The target is LSU ribosomal protein L7AE from Eubacteriales.

Target sequence: MTASSKMLSYLGFARKSGNLMRGYNTCLSLVEGGKVRLLIVAEDGAEGTKKRFRQKCAVSGTAFRIYGNSDELSRMTGGGGTVYAVTDENFANVIIREIDRTGSEGEMCNDEKGI

Starting antibody Fv, with its heavy chain (HC) and light chain (LC) each numbered sequentially: VH: EVQLVESGGGLVQPGGSLRLSCAASGFTFRDFIMNWVRQAPGKGLEWVGEIISKEIFYTTHYAESVKGRFTISRDDSKNSLYLQMNSLKTEDTAVYYCARDSWAGLLYTEEDYKYFPWGQGTTVTVSS VL: DIVMTQTPLSLSVTPGQPASISCKSSQSLLYDDDKSALNWVLQKPGQSPQRLIYEASNRSSGVPDRFSGSGSGTDFTLKISRVEAEDVGVYYCMQTYIRRTFGQGTKLEIK

This is the structural model for those sequences.
């Protein structure tokens, strides 16, 4: 697998500890409710999904990343889907750093979130 | 064999402080989320809080009933979990258990689907 | 905190008869579009608790098929189709949506 072992550990750990949610409707509701610290859309997610969540995250000041593919993310988190929401700031911070360190799609939506 | 041994319980007056310890063995302690769970006399289980791994900055979360009064910490070099309890109230009277939670591996495992091994508990009594 | 409310708190059942326990959460436990972070846990006398059901309806390994879970979002049910003597203990629902919260527990006894 091409994701770093740290990233795999972080996402799995976040799901197991109740700090990661998944699914389009669940994540949309959480972003709109201000519950999300990092929103991830898989690279193979639909362009309309990426656009909608990028817009919603920009409005709410939520960090946004496009990362991984849906098969890989599903294995890491114990289920399927293309949209994932991290609800804890510390998990979000370590995941953001790892995404950005590896040079994958890592730009925040106008970001510097948490400054 | 997984073993968890709590200690440090006792009698304390309201407003007092107490520190509980949990010695862990039989597994790679640093790789697991650890929990404190309590059971008041004649009551059900109540989750007290958790502490995550070093890689997530030892992040802690607490039940609302103890937030601001209780602090969970761990020393991975000693395989030990701690609960510092301050500003104790009579409703904090309970048997306190440490419990091993989820493994930090990549995928869900059978351990993620079983309730976690826990110790025999240590009794805290908060009474005037 | 998410509040978990169980009913009944006590249940006395003749062996071979069904039992049903209800659990209601103060907010939705959907962590996926179709999966709820709701667990059923049994604490038998003198034993560590064990998880019977995860994600509202999935039996843990080794759990007999007479146990079934149903429900989604905020309302959940555990059913035992035929109660056996070994089923005595206290049943808890436990959310793992954000952190953990137990219900009050339901004590199951044999008549």
């Amino acid at each position: 697998m091409t994701a770093s072992s740290k990233m795999l550990s972080y996402l799995g750990f976040a799901r197991k500890s109740g700090n990661l949610m998944r699914g389009y409707n669940t994540c949309l509701s959480l972003v709109e409710g201000g519950k999300v610290r990092l929103l991830i859309v898989a690279e193979d997610g639909a362009e309309g999904t990426k656009k909608r969540f990028r817009q919603k995250c920009a409005v709410s000041g939520t960090a946004f990343r496009i990362y991984g593919n849906s098969d890989e993310l599903s294995r890491m988190t114990g289920g399927g889907g293309t949209v994932y929401a991290v609800t804890d700031e510390n998990f979000a911070n370590v995941i953001i750093r790892e995404i950005d360190r590896t040079g994958s799609e890592g730009e925040m939506c106008n970001d510097e979130k948490g400054i | 064999e997984v073993q968890l041994v709590e200690s440090g319980g006792g009698l304390v007056q309201p407003g007092g402080s107490l520190r509980l310890s949990c010695a862990a063995s039989g597994f790679t302690f640093r790789d697991f989320i650890m929990n404190w769970v309590r059971q008041a006399p004649g009551k059900g289980l109540e989750w007290v809080g958790e502490i995550i791994s070093k890689e997530i900055f030892y992040t802690t979360h607490y039940a609302e009933s103890v937030k601001g009064r209780f602090t969970i910490s761990r020393d991975d070099s000693k395989n030990s979990l701690y609960l510092q309890m301050n500003s104790l109230k009579t409703e904090d009277t309970a048997v306190y258990y440490c419990a091993r939670d989820s493994w930090a591996g990549l995928l869900y495992t059978e351990e993620d689907y079983k309730y976690f091994p826990w110790g025999q508990g240590t009794t805290v009594t908060v009474s005037s | 905190d998410i509040v978990m409310t169980q009913t009944p708190l006590s249940l006395s059942v003749t062996p071979g008869q069904p039992a049903s326990i209800s659990c209601k959460s103060s907010q939705s436990l959907l962590y996926d579009d179709d999966k709820s972070a709701l667990n059923w846990v049994l604490q038998k006398p003198g034993q560590s608790p064990q998880r019977l059901i995860y994600e509202a309806s999935n039996r843990s390994s080794g759990v007999p098929d007479r146990f079934s879970g149903s429900g989604s979002g905020t309302d959940f049910t555990l059913k035992i189709s035929r109660v056996e003597a070994e089923d005595v203990g206290v049943y808890y629902c436990m959310q793992t949506y954000i952190r953990r919260t137990f219900g009050q527990g339901t004590k199951l006894e044999i008549k």

Every structure and binding outcome here comes from computation, and none has been measured.

## Variant 1: HC Y108D

HC Y108, in CDR-H3, rests against target R15 and hydrogen-bonds to it. Carrying HC Y108D, the binder is predicted to attach about as firmly as the starting design, which remains the incumbent, or best design so far.

The aspartate makes no lasting contact, while HC S102 gains a hydrogen bond to target K16. That bond may offset the loss, or the tyrosine may contribute little.

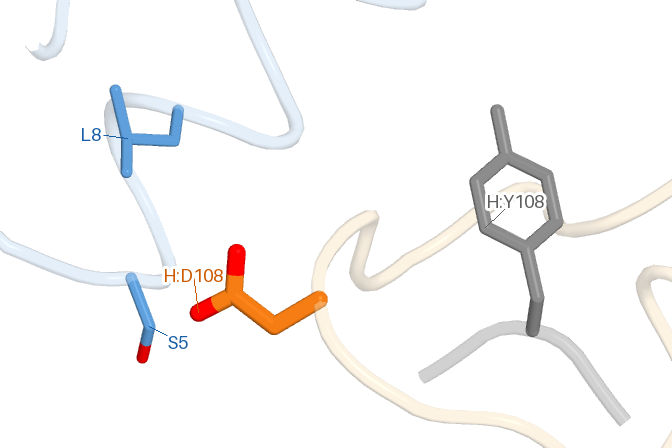
HC Y108D, with the old binder overlaid on the new pose, the old side chain gray, the new one orange, and target S5 and L8 blue. Each close-up shows one of several predicted models, with close polar atoms joined by dashes; the text follows the consensus of the predictions, so the two can differ.

## Variant 2: HC E55P

HC E55, in CDR-H2, lies against target Y10. If I had to sum up the prediction for HC E55P in a word, it'd be worse.

No reliable pose emerges, so the new contacts are unknown. Proline removes the carboxylate and restricts the backbone, and either change could be responsible.

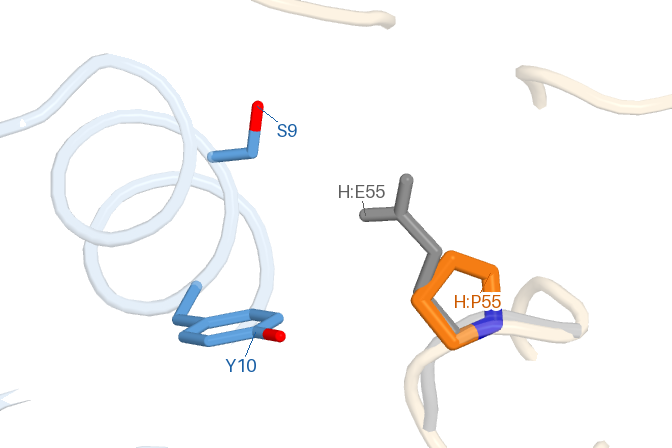
HC E55P, shown with target S9 and Y10.

## Variant 3: HC I52N

HC I52, also in CDR-H2, touches two aromatic rings, target F13 and F91. Here HC I52N is examined, and predicted binding is greatly diminished by it.

The complex cannot be modelled with confidence. A small polar amide probably suits this greasy patch poorly, since burying it sacrifices hydrogen bonds to water that phenylalanine cannot replace.

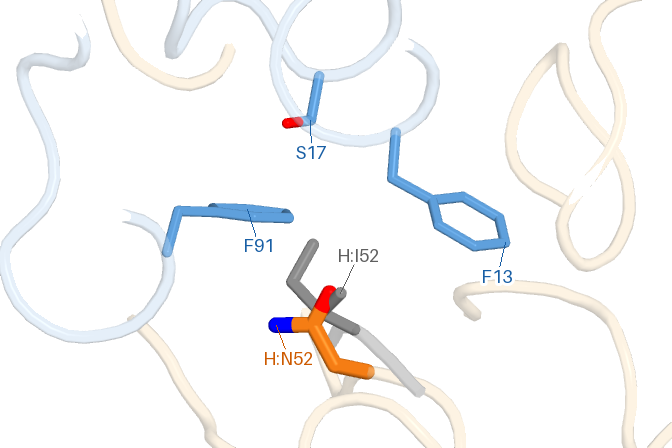
HC I52N, shown with target F13, S17 and F91.

## Variant 4: HC D112W

HC D112 belongs to CDR-H3 but has no persistent contact with the target. The complex bearing HC D112W is expected to be about as tight as the incumbent's, and the mutation is not kept.

Tryptophan finds no partner either. Even a drastic change in size and charge can apparently pass unnoticed away from the interface.

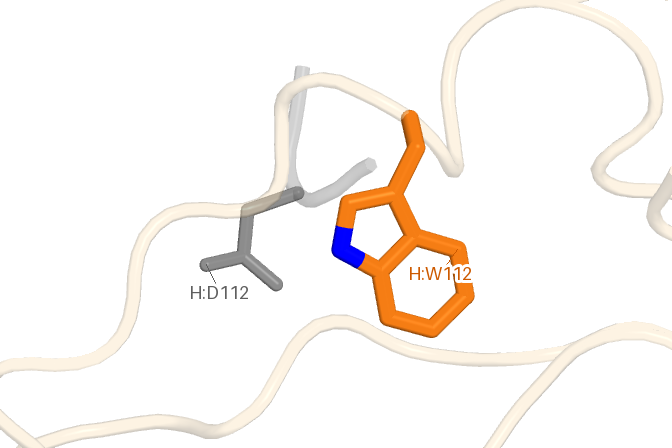
HC D112W, with the old binder overlaid on the new pose and no target residue near enough to draw.

## Variant 5: HC I52Y

HC I52Y puts an aromatic ring where isoleucine meets target F13 and F91. Carrying it, the binder is predicted to attach more firmly, and this variant becomes the incumbent.

Tyrosine keeps both phenylalanine contacts and also reaches target S17. Elsewhere, LC D32 settles against target R75, and LC R100 comes near target K16, a potentially repulsive pairing. Taken with the asparagine result, this suggests that HC position 52 rewards a broad, largely nonpolar surface.

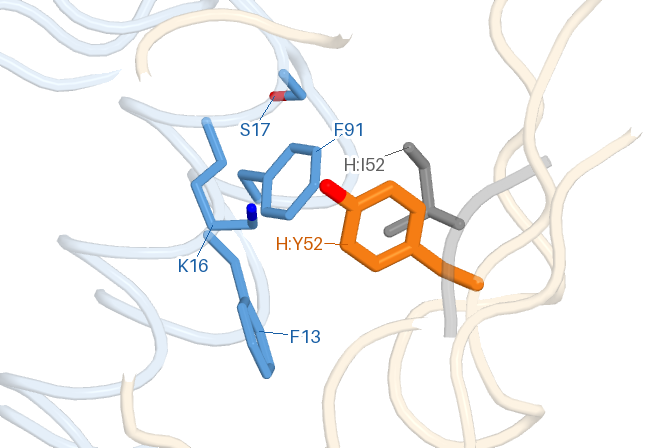
HC I52Y, shown with target F13, K16, S17 and F91.

## Variant 6: HC G105Y

HC G105, in CDR-H3, only grazes target F13. My one-word summary of the computed effect of HC G105Y is better, so it joins HC I52Y in the incumbent.

The tyrosine itself merely brushes target S9 and F13, but HC L107 now nestles against target G12, F13 and K16. The benefit may therefore be indirect: replacing a flexible glycine could favor a loop shape that seats the leucine.

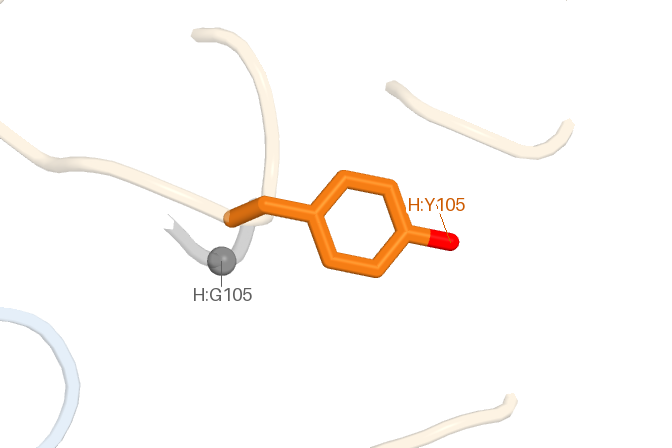
HC G105Y, with no target residue near enough to draw.

## Variant 7: HC I33W

HC I33, in CDR-H1, presses against target F13. The mutation examined here is HC I33W, and modelled binding is sharply diminished by it.

There is no trustworthy pose to inspect. Tryptophan is hydrophobic but far bulkier than isoleucine, and it may not fit where HC Y52 and HC L107 already surround the same target ring.

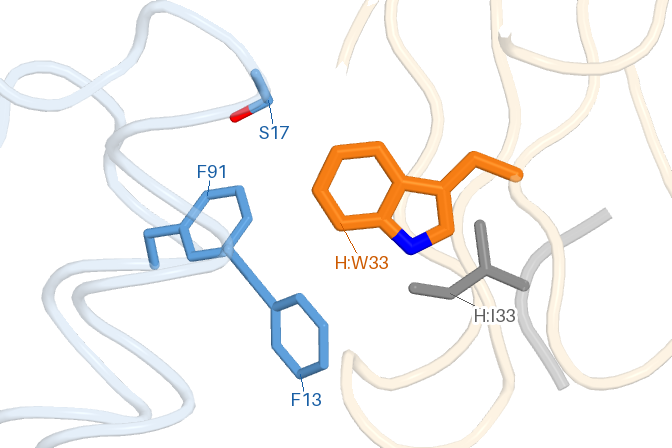
HC I33W, shown with target F13, S17 and F91.

## Variant 8: HC E55V

In the current incumbent, HC E55 forms a salt bridge with target K6 and both touches and hydrogen-bonds to target Y10. The complex bearing HC E55V is predicted to be far looser than the incumbent's.

Its structure is too uncertain to read. Valine's side chain, like proline's, can form neither polar bond, which points to the missing carboxylate as a shared cause.

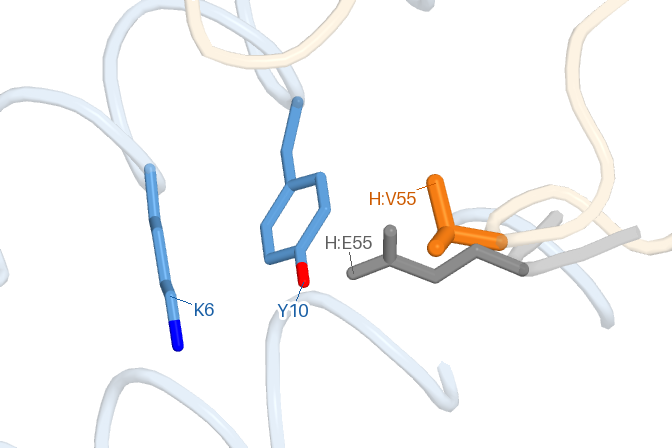
HC E55V, shown with target K6 and Y10.

## Variant 9: LC A37D

LC A37, in CDR-L1, makes no consistent contact with the target. Carrying LC A37D, the binder is expected to hold on more firmly, and the incumbent takes up this mutation alongside the earlier two.

Aspartate forms salt bridges with both target R15 and K16, which probably explains the gain. HC H61 also meets target F91, and LC T96 gains a backbone hydrogen bond to target K16. HC D101 loses its own salt bridge to that lysine, so the change is partly an exchange of partners.

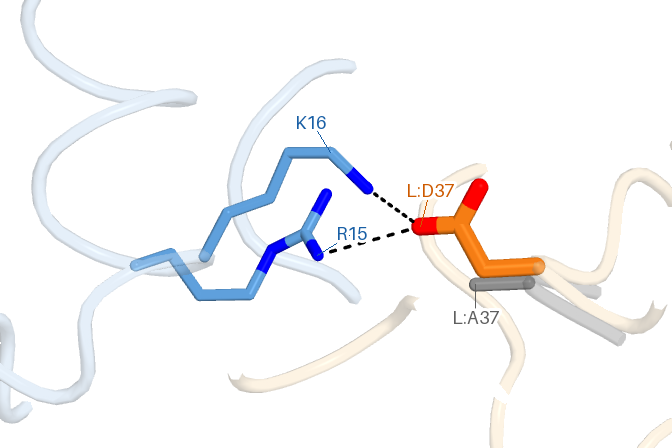
LC A37D, shown with target R15 and K16.

## Variant 10: HC E55F

HC E55F replaces the glutamate that pairs with target K6 and hydrogen-bonds to target Y10 while lying against it. In a word, the prediction is worse, and by a wide margin.

Phenylalanine still leans on target Y10, but both polar bonds are gone. Since proline, valine and phenylalanine all fare poorly, nonpolar contact seems unable to substitute for the carboxylate.

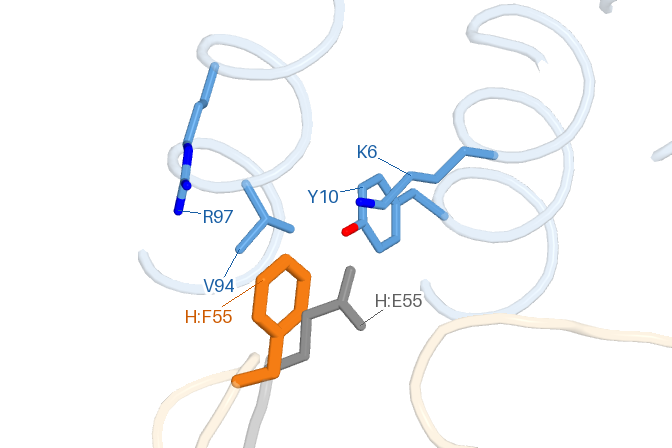
HC E55F, shown with target K6, Y10, V94 and R97.

## Variant 11: HC L107N

HC L107, in CDR-H3, covers S9, G12, F13 and K16 along a target helix and makes a backbone hydrogen bond to that serine. Here HC L107N is examined, and computed binding is much diminished by it.

Asparagine holds none of these contacts. The interface also shifts, losing the pairings of HC H61, L106 and Y108 with target F91, S5 and R15, respectively. New contacts from HC I56, HC W103 and LC Y97 apparently cannot compensate. The helix face probably needs a nonpolar partner.

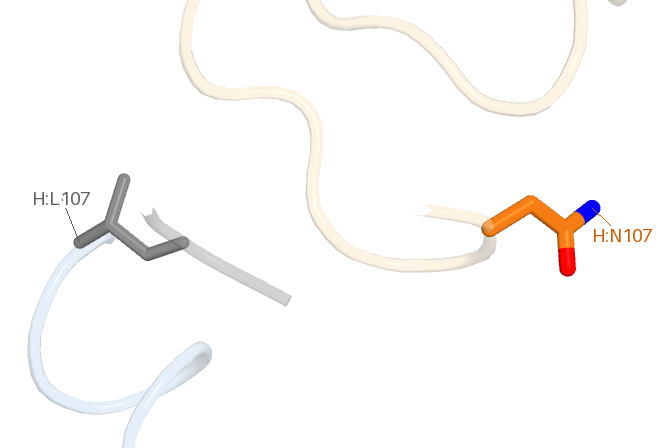
HC L107N, with the old binder overlaid on the new pose and no target residue near enough to draw.

## Variant 12: HC L107K

HC L107K puts a long, charged side chain in place of the same leucine on target S9, G12, F13 and K16. The resulting complex is predicted to be much looser than the incumbent's.

Lysine finds no stable contact, and HC H61 and Y108 again lose their links to target F91 and R15, although HC L106 and LC Y31 pick up contacts. Repulsion from target K16 may contribute, but neutral asparagine also does badly, so losing leucine's hydrophobic fit is the simpler explanation.

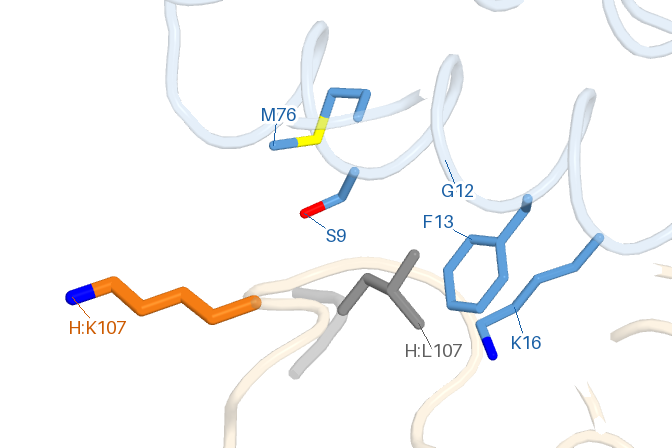
HC L107K, shown with target S9, G12, F13, K16 and M76.

## Variant 13: LC Y97I

LC Y97, in CDR-L3, lies along target R15 and makes a backbone hydrogen bond to it, while its side chain bonds to the backbone of target T77. Carrying LC Y97I, the binder is predicted to attach less firmly.

Isoleucine preserves both interactions with target R15 but has no hydroxyl to offer target T77. That lost hydrogen bond is the likely cost.

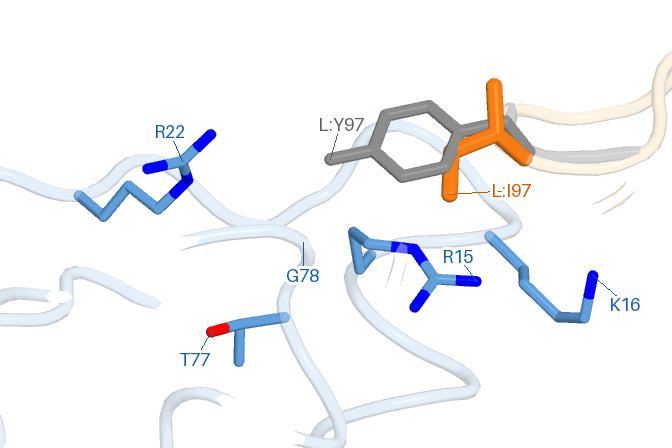
LC Y97I, shown with target R15, K16, R22, T77 and G78.

## Variant 14: HC I56V

HC I56, in CDR-H2, contacts target Y10 and F91. If I had to give the modelled effect of HC I56V one word, it'd be neutral, and the incumbent stays.

Valine keeps target F91 and trades target Y10 for V94, while HC F57 loses target V94 and HC H61 loses target F91. This hydrophobic patch seems to tolerate a slightly smaller branched residue, despite the reshuffling.

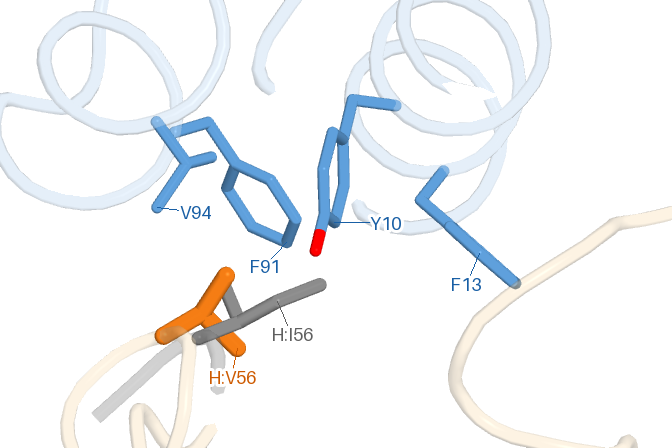
HC I56V, shown with target Y10, F13, F91 and V94.

## What the predictions favor

The best design overall is variant 9, which carries HC I52Y, HC G105Y and LC A37D. It is predicted to bind far better than the starting design, and its interface is modelled with confidence.

Final sequence: VH: EVQLVESGGGLVQPGGSLRLSCAASGFTFRDFIMNWVRQAPGKGLEWVGEIYSKEIFYTTHYAESVKGRFTISRDDSKNSLYLQMNSLKTEDTAVYYCARDSWAYLLYTEEDYKYFPWGQGTTVTVSS VL: DIVMTQTPLSLSVTPGQPASISCKSSQSLLYDDDKSDLNWVLQKPGQSPQRLIYEASNRSSGVPDRFSGSGSGTDFTLKISRVEAEDVGVYYCMQTYIRRTFGQGTKLEIK

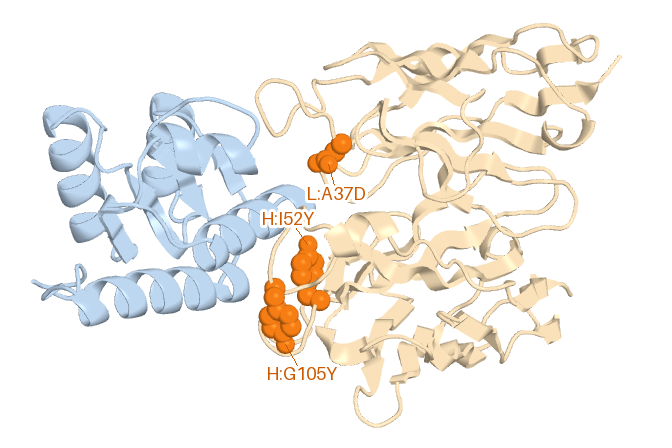
The whole final complex, with the target pale blue, the binder pale orange, and side chains that differ from the start as orange spheres.

The predictions favor a well-fitted hydrophobic core over target F13 and F91. That means tyrosine at HC 52, a moderately sized aliphatic residue at HC 33, and leucine at HC 107, perhaps helped into place by tyrosine at HC 105. Either isoleucine or valine serves at HC 56.

Around this core, they favor acidic partners for the target's basic residues: glutamate at HC 55 for target K6, and aspartate at LC 37 for target R15 and K16. Tyrosine at LC 97 supplies a hydroxyl for the backbone of target T77. HC 108 and HC 112 each tolerate the one substitution tried.

The changes to avoid, by these predictions, are asparagine at HC 52, polar or charged residues at HC 107, tryptophan's bulk at HC 33, and nonpolar replacements for the carboxylate at HC 55 or the tyrosine at LC 97.